# Designing a minibinder against a SprT metalloprotease

A glutamate flanked by two histidines, in the HExxH motif typical of zinc proteases, marks the binding site on this SprT family zinc-dependent metalloprotease from Paracoccaceae.

The target sequence: MRVAAPPAISEDAVRVAVVTRLGWIKKKQREFEGQARQSERRYVSGETHFVFGKPLRLLVQPNDKNRCAIRPDASDRLTMLVPAGSTSDQNARRMATWYRSQLREKAAPRIVKWSDRLGVPVPRWGIRLMKTKWGSCNPEKGLVWLNLDLAKKPLAALDYVILHEMAHFVSPH

The starting design, a helical minibinder of 75 residues: MSKSEEILNILGGMSSEFLSAFKEEAKKIGILKALKQAREAYIKLLNAMDDSDDKEVREAIKSDIEILSKAIKAA

The two are predicted to dock like this:
Amino acid sequence: MRVAAPPAISEDAVRVAVVTRLGWIKKKQREFEGQARQSERRYVSGETHFVFGKPLRLLVQPNDKNRCAIRPDASDRLTMLVPAGSTSDQNARRMATWYRSQLREKAAPRIVKWSDRLGVPVPRWGIRLMKTKWGSCNPEKGLVWLNLDLAKKPLAALDYVILHEMAHFVSPH
Amino acid sequence: MSKSEEILNILGGMSSEFLSAFKEEAKKIGILKALKQAREAYIKLLNAMDDSDDKEVREAIKSDIEILSKAIKAA
Repeated sequence: MRVAAPPAISEDAVRVAVVTRLGWIKKKQREFEGQARQSERRYVSGETHFVFGKPLRLLVQPNDKNRCAIRPDASDRLTMLVPAGSTSDQNARRMATWYRSQLREKAAPRIVKWSDRLGVPVPRWGIRLMKTKWGSCNPEKGLVWLNLDLAKKPLAALDYVILHEMAHFVSPH
Repeated sequence: MSKSEEILNILGGMSSEFLSAFKEEAKKIGILKALKQAREAYIKLLNAMDDSDDKEVREAIKSDIEILSKAIKAA
């Protein structure tokens, strides 16, 4: 489904820019739903997994250790070392844990940076998987939620979502 | 279409989270004041950015401000 903007007063460059930004966000919502249904992940070698907008090819290798390791280790590869006999469900959880750590690593300094520049206290924040939103904010609790799937999108998207959620803290009542 | 509906159509370029918060605020202080407060907040976001920041993000915030400016003119 195309993102439908309401009827515009004009069809100038401003509308094109708005539709592009809105289309990106609303298309990503549909892609979340479609990706979950179309591309139920199996976590096998050859599968494409996006890391901050870059498509990496998964290489799953067994190892003798009890520990999983996941790392980008070439310009286009994501290597996943797992115990022999690991199931798809186990690998899904390992990948989610790894994505969470990656997103936290990128988000933490960005939230501090934007808090400093906006002159507001660093909010409480967390990461969770969301079906319909890239982020959310509870202003009363001073809490920002970031969607785990931002770890798959370009870092520009992370900055945009952080700024949008932090607008709640710079608005007057 | 009512003026409120026209403004919400203009704001269709904003996020659904913005629209929810805007509707709550507009009930309390009126549509025009709520739009002006939102625009001031987004201007503060833009002013916090500089040339070292991602240009696509800066342009997206500018676009949000222009949507709010058009909505203010329609109010």

All structures and outcomes here are computed, and none has been confirmed by experiment. Each trial makes substitutions in the binder and is compared with the parent, the best design so far.

## 1. L45Q

What happens when a leucine in helix 3 becomes glutamine? Predicted affinity falls sharply. L45 rests against target L118, L163 and A167, and the variant cannot be placed reliably. A polar amide probably suits this greasy patch poorly.

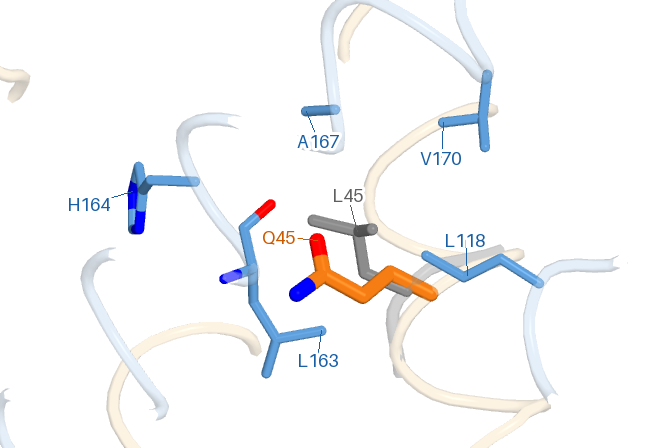
L45Q overlaid on the parent's pose near target L118, L163 and A167, with the old side chain gray, the new one orange and target residues blue. Dashes in these pictures mark polar contacts in a single prediction; only those that persist from model to model count as bonds in the text.

## 2. D50Q

Can glutamine replace an aspartate in the loop after helix 3? Predicted affinity drops steeply. D50 forms a salt bridge with target R117, which a neutral amide cannot do. That loss may explain why no dependable pose emerges.

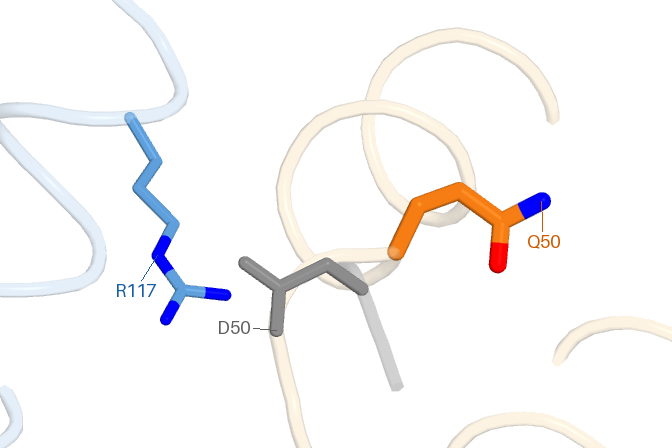
D50Q overlaid on the parent's pose beside target R117.

## 3. I61R

How does arginine fare in place of isoleucine on helix 4? The predicted affinity is far lower. I61 lies against target Y160, where a long, charged side chain is probably hard to accommodate. The variant's position is uncertain.

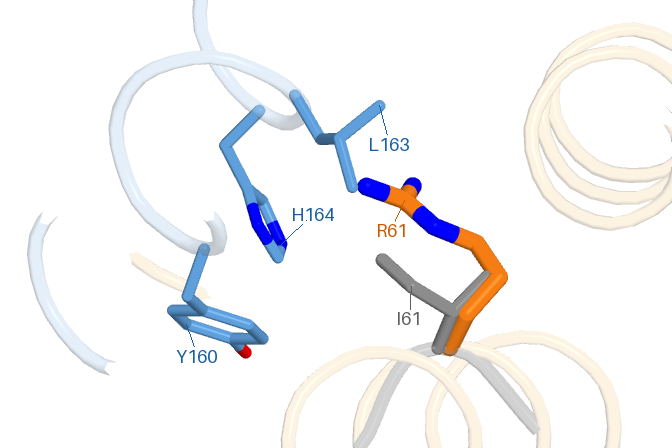
I61R overlaid on the parent's pose near target Y160, L163 and H164.

## 4. E6K+L45I

What follows from a charge reversal on helix 1 and a leucine isomer on helix 3? Predicted affinity rises, and this becomes the parent. Binder position 6 has no lasting target contact either way. I45 keeps the hydrophobic contacts with target L118, L163 and A167, while binder A48 loses touch with L118. These contacts do not explain the gain, and neither substitution can claim it alone.

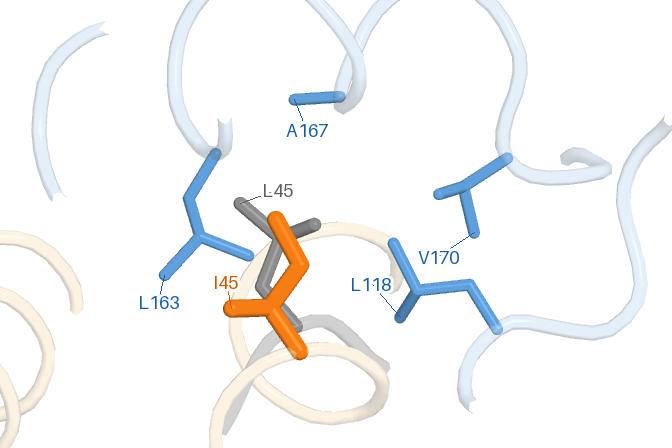
L45I among target L118, L163, A167 and V170.

## 5. K6I+S63Q

What do isoleucine on helix 1 and glutamine on helix 4 bring? Predicted affinity stays about level, and the parent remains. Binder position 6 still makes no steady contact, and Q63 gives up only the serine's faint brush with target V16.

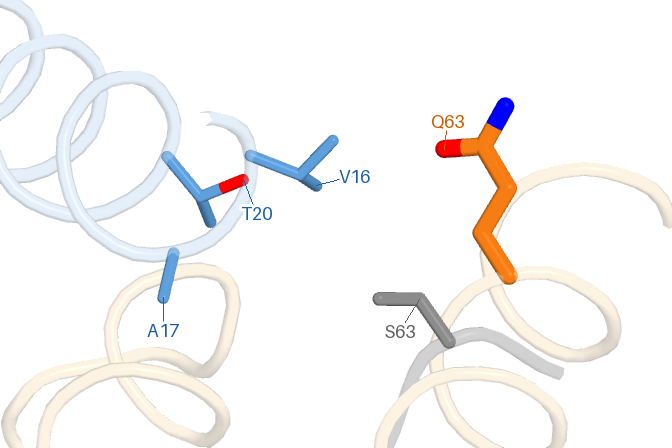
S63Q near target V16, A17 and T20.

## 6. D50W+V57I

Is there room for larger side chains in the loop and helix 4? A large fall in predicted affinity follows, with no trustworthy pose. Tryptophan cannot keep the salt bridge to target R117, echoing D50Q. Isoleucine also adds bulk where V57 meets target A156, but its share is unknown.

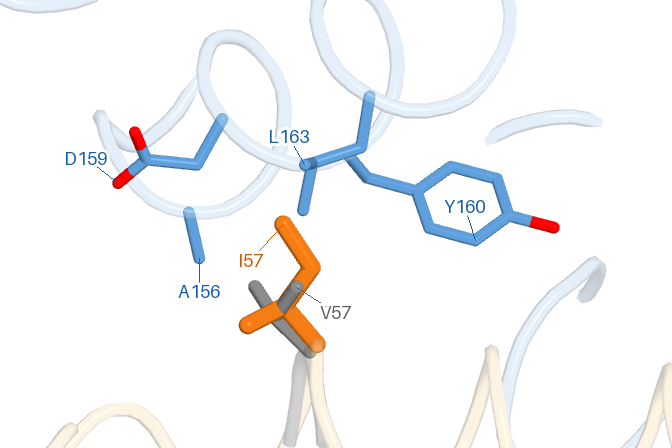
V57I overlaid on the parent's pose near target A156, D159 and Y160.

## 7. K44Y+E59Y

What about a tyrosine on each of helices 3 and 4? Predicted affinity plunges. In the parent, K44 leans on target V170 and E59 has no regular partner. A rigid ring might crowd the surface near V170, but the variant cannot be placed confidently and either substitution could be responsible.

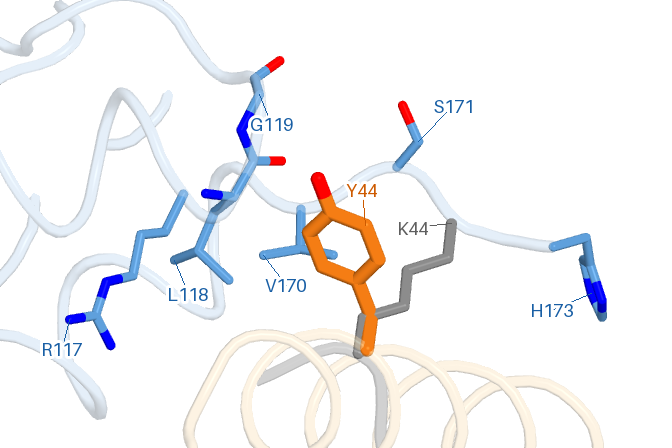
K44Y overlaid on the parent's pose near target L118, V170 and S171.

## 8. E59Q+A60P

How does helix 4 take glutamine and proline side by side? Predicted affinity falls a long way, and the pose is unresolved. E59 has no steady contact to lose, whereas A60 sits against target Y160. Proline lacks the backbone NH that a helix needs, making it the likelier, though unproven, cause.

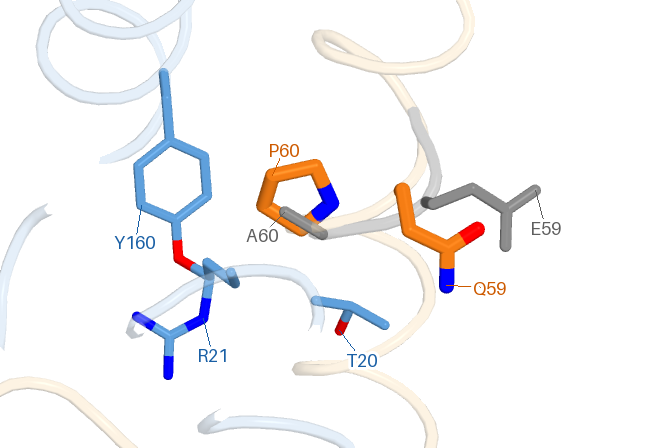
E59Q+A60P overlaid on the parent's pose near target T20, R21 and Y160.

## 9. D64N

Does turning an aspartate on helix 4 into its amide matter? Predicted affinity drops greatly. N64 keeps the hydrogen bond to target Y160, yet the binder shifts and its Y42 leaves target A167. The negative charge may help set the pose, although the contacts do not show how.

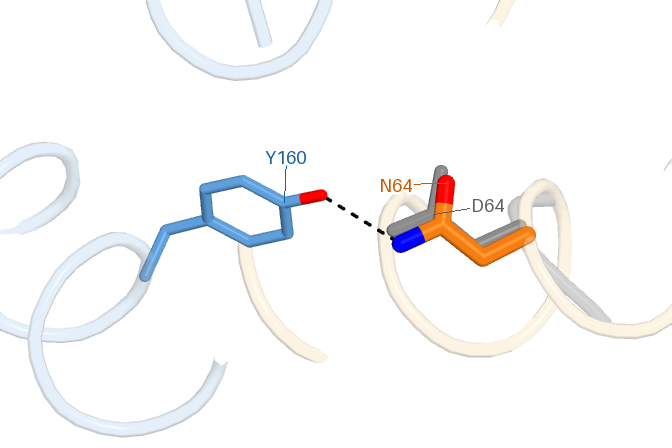
D64N beside target Y160, with the parent overlaid on the new pose.

## 10. G12Y+D53R

What comes of tyrosine on helix 1 and arginine in the loop? Predicted affinity collapses, leaving no credible pose. G12 has no steady target contact, but D53 bridges to target K113 and R117 and lies against W114. Arginine would face two like charges, a plausible cause, though G12Y may contribute.

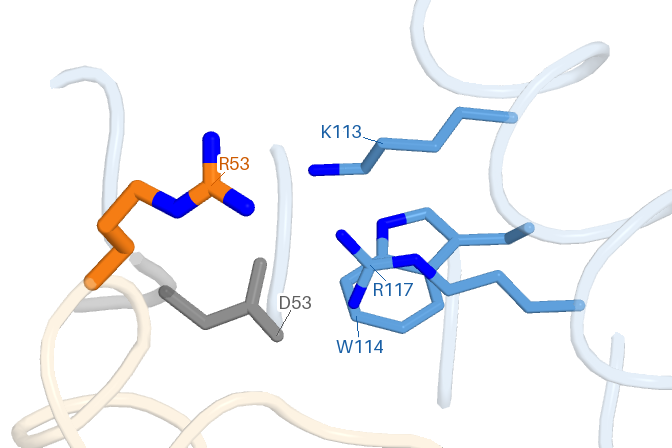
D53R overlaid on the parent's pose near target K113, W114 and R117.

## 11. N9T

And threonine for asparagine on helix 1? Predicted affinity is essentially unchanged, so the parent stays. Neither side chain engages the target consistently. Binder Y42 again leaves target A167, suggesting that this loss alone does not account for the D64N result.

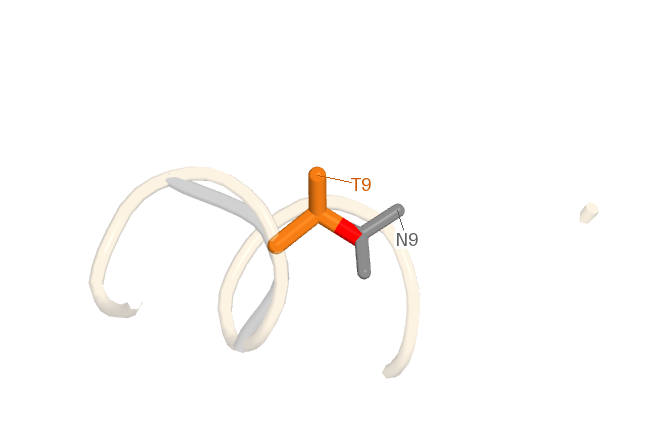
N9T with the parent overlaid on the new pose and no target residue near enough to draw.

## 12. E17Q+Q37S

What if helix 2 loses a charge and helix 3 gets a shorter side chain? Predicted affinity rises, giving a new parent. Q17 stays against target K133 but drops a hydrogen bond to the W134 backbone, and S37 gives up the contact with target P172. Elsewhere, binder E59 reaches target V18 and binder E66 forms a salt bridge with target R15. Neutralizing position 17 may ease repulsion from target E165, its neighbor in the starting design, but the two effects cannot be separated.

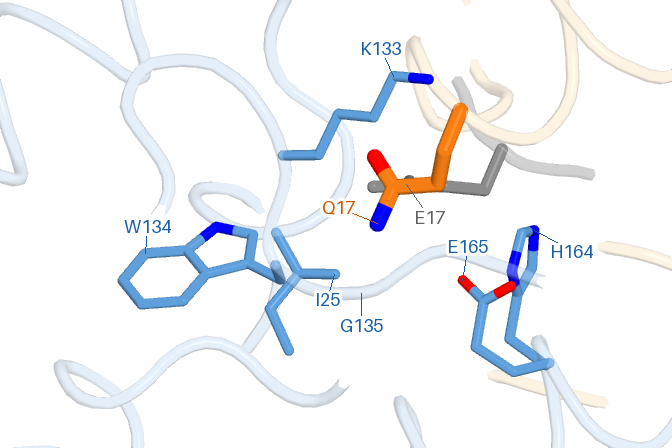
E17Q near target K133, W134, G135 and E165.

## 13. A48E+E56R

How do an added acid on helix 3 and a charge reversal on helix 4 play out? Predicted affinity falls heavily. E48 retains the alanine's contact and backbone hydrogen bond with target R117. R56, however, loses the salt bridge to target R21 and the contacts with V18 and L22, merely grazing A156. The binder shifts, and its D53, E59 and D64 lose contacts too. The reversal looks the likelier cause.

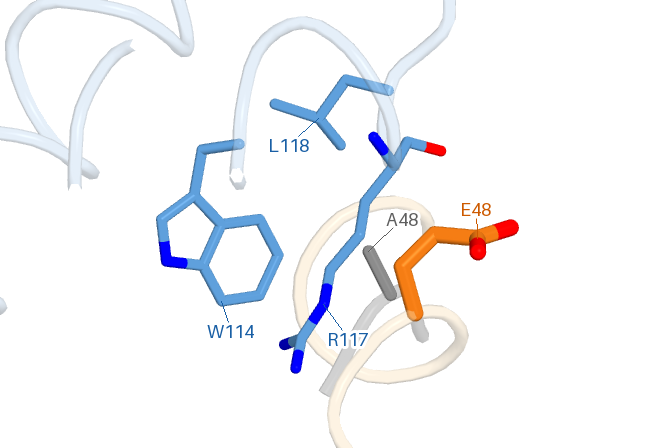
A48E beside target W114, R117 and L118.

## 14. A41I+A60E

Can alanines on helices 3 and 4 grow? Predicted affinity ends up far lower. The binder docks differently: its position 41 moves from target V170 to R15 and P172, while position 60 abandons target Y160 for W24 and a salt bridge with K27. One or both sites may need a small side chain.

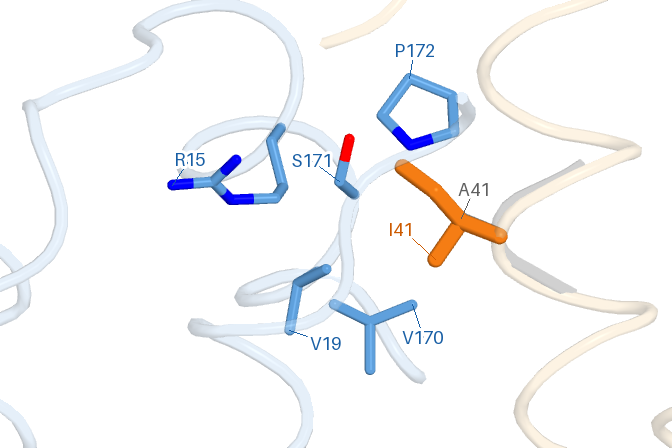
A41I near target R15, V170 and P172, with the parent overlaid on the new pose.

## 15. A21E

What does glutamate do in place of an alanine on helix 2? Predicted affinity rises, and the substitution is carried forward. The alanine only skims target H168, whereas E21 hydrogen bonds to both H164 and H168. These bonds apparently outweigh the like charge of nearby target E165. Binder I29 and A41 also gain contacts with target H173 and A167, respectively, while binder K44 no longer leans on V170.

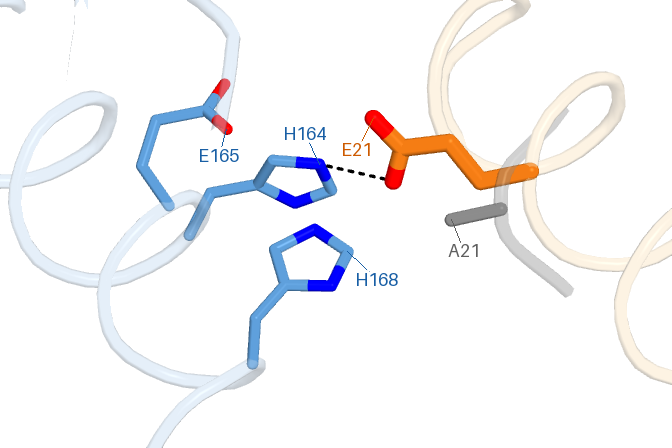
A21E beside target H164, E165 and H168.

## 16. E21H+S37I

What about histidine at that position, with isoleucine on helix 3? Predicted affinity falls. H21 touches target H168 but loses both hydrogen bonds, and I37 trades the bond serine now makes to target S171 for contact with H173. Binder S15 gains a bond to target H164, while binder Q17 and K44 lose bonds to the target backbone. The net loss of polar pairing may explain the decline.

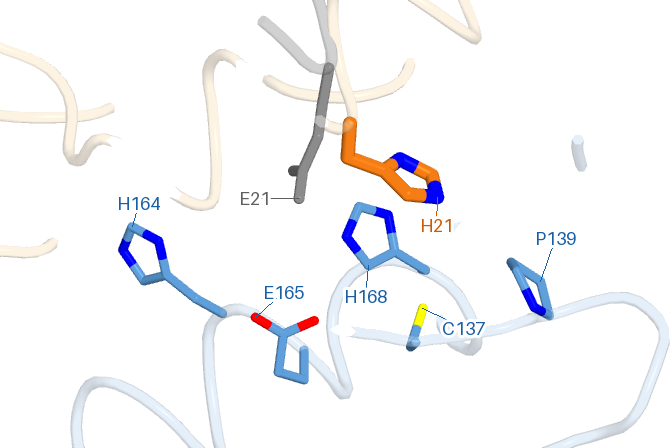
E21H near target H164, E165 and H168.

## What this target wants

The best design, from trial 15, carries E6K+E17Q+A21E+Q37S+L45I. Its modelled interface is confident, and its predicted affinity is far above that of the starting design.

Its sequence: MSKSEKILNILGGMSSQFLSEFKEEAKKIGILKALKSAREAYIKILNAMDDSDDKEVREAIKSDIEILSKAIKAA

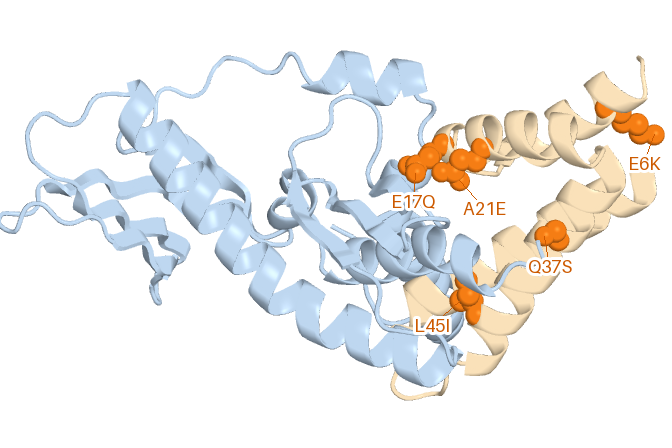
The final complex, with the target pale blue, the binder pale orange and side chains that differ from the start as orange spheres.

The predictions favor a hydrophobic center, with binder I45 against target L118, L163 and A167, and binder V57, A60 and I61 around target Y160. Acids surround it: binder D50 and D53 face target R117, with D53 also reaching K113, binder E56 faces target R21, and binder D64 meets target K26 and Y160. At the zinc motif, they favor glutamate at binder position 21 to engage both histidines. Neutral Q17, which in the final model bonds to target E165 and the backbone of W134 and G135, also fits, though it arrives together with S37.

The predictions disfavor polar or charged side chains at binder positions 45 and 61, and loss of the acid at 50 or 64. Paired substitutions also suggest avoiding positive charge at 53 and 56, proline at 60, and extra bulk at 41, 44 and 60.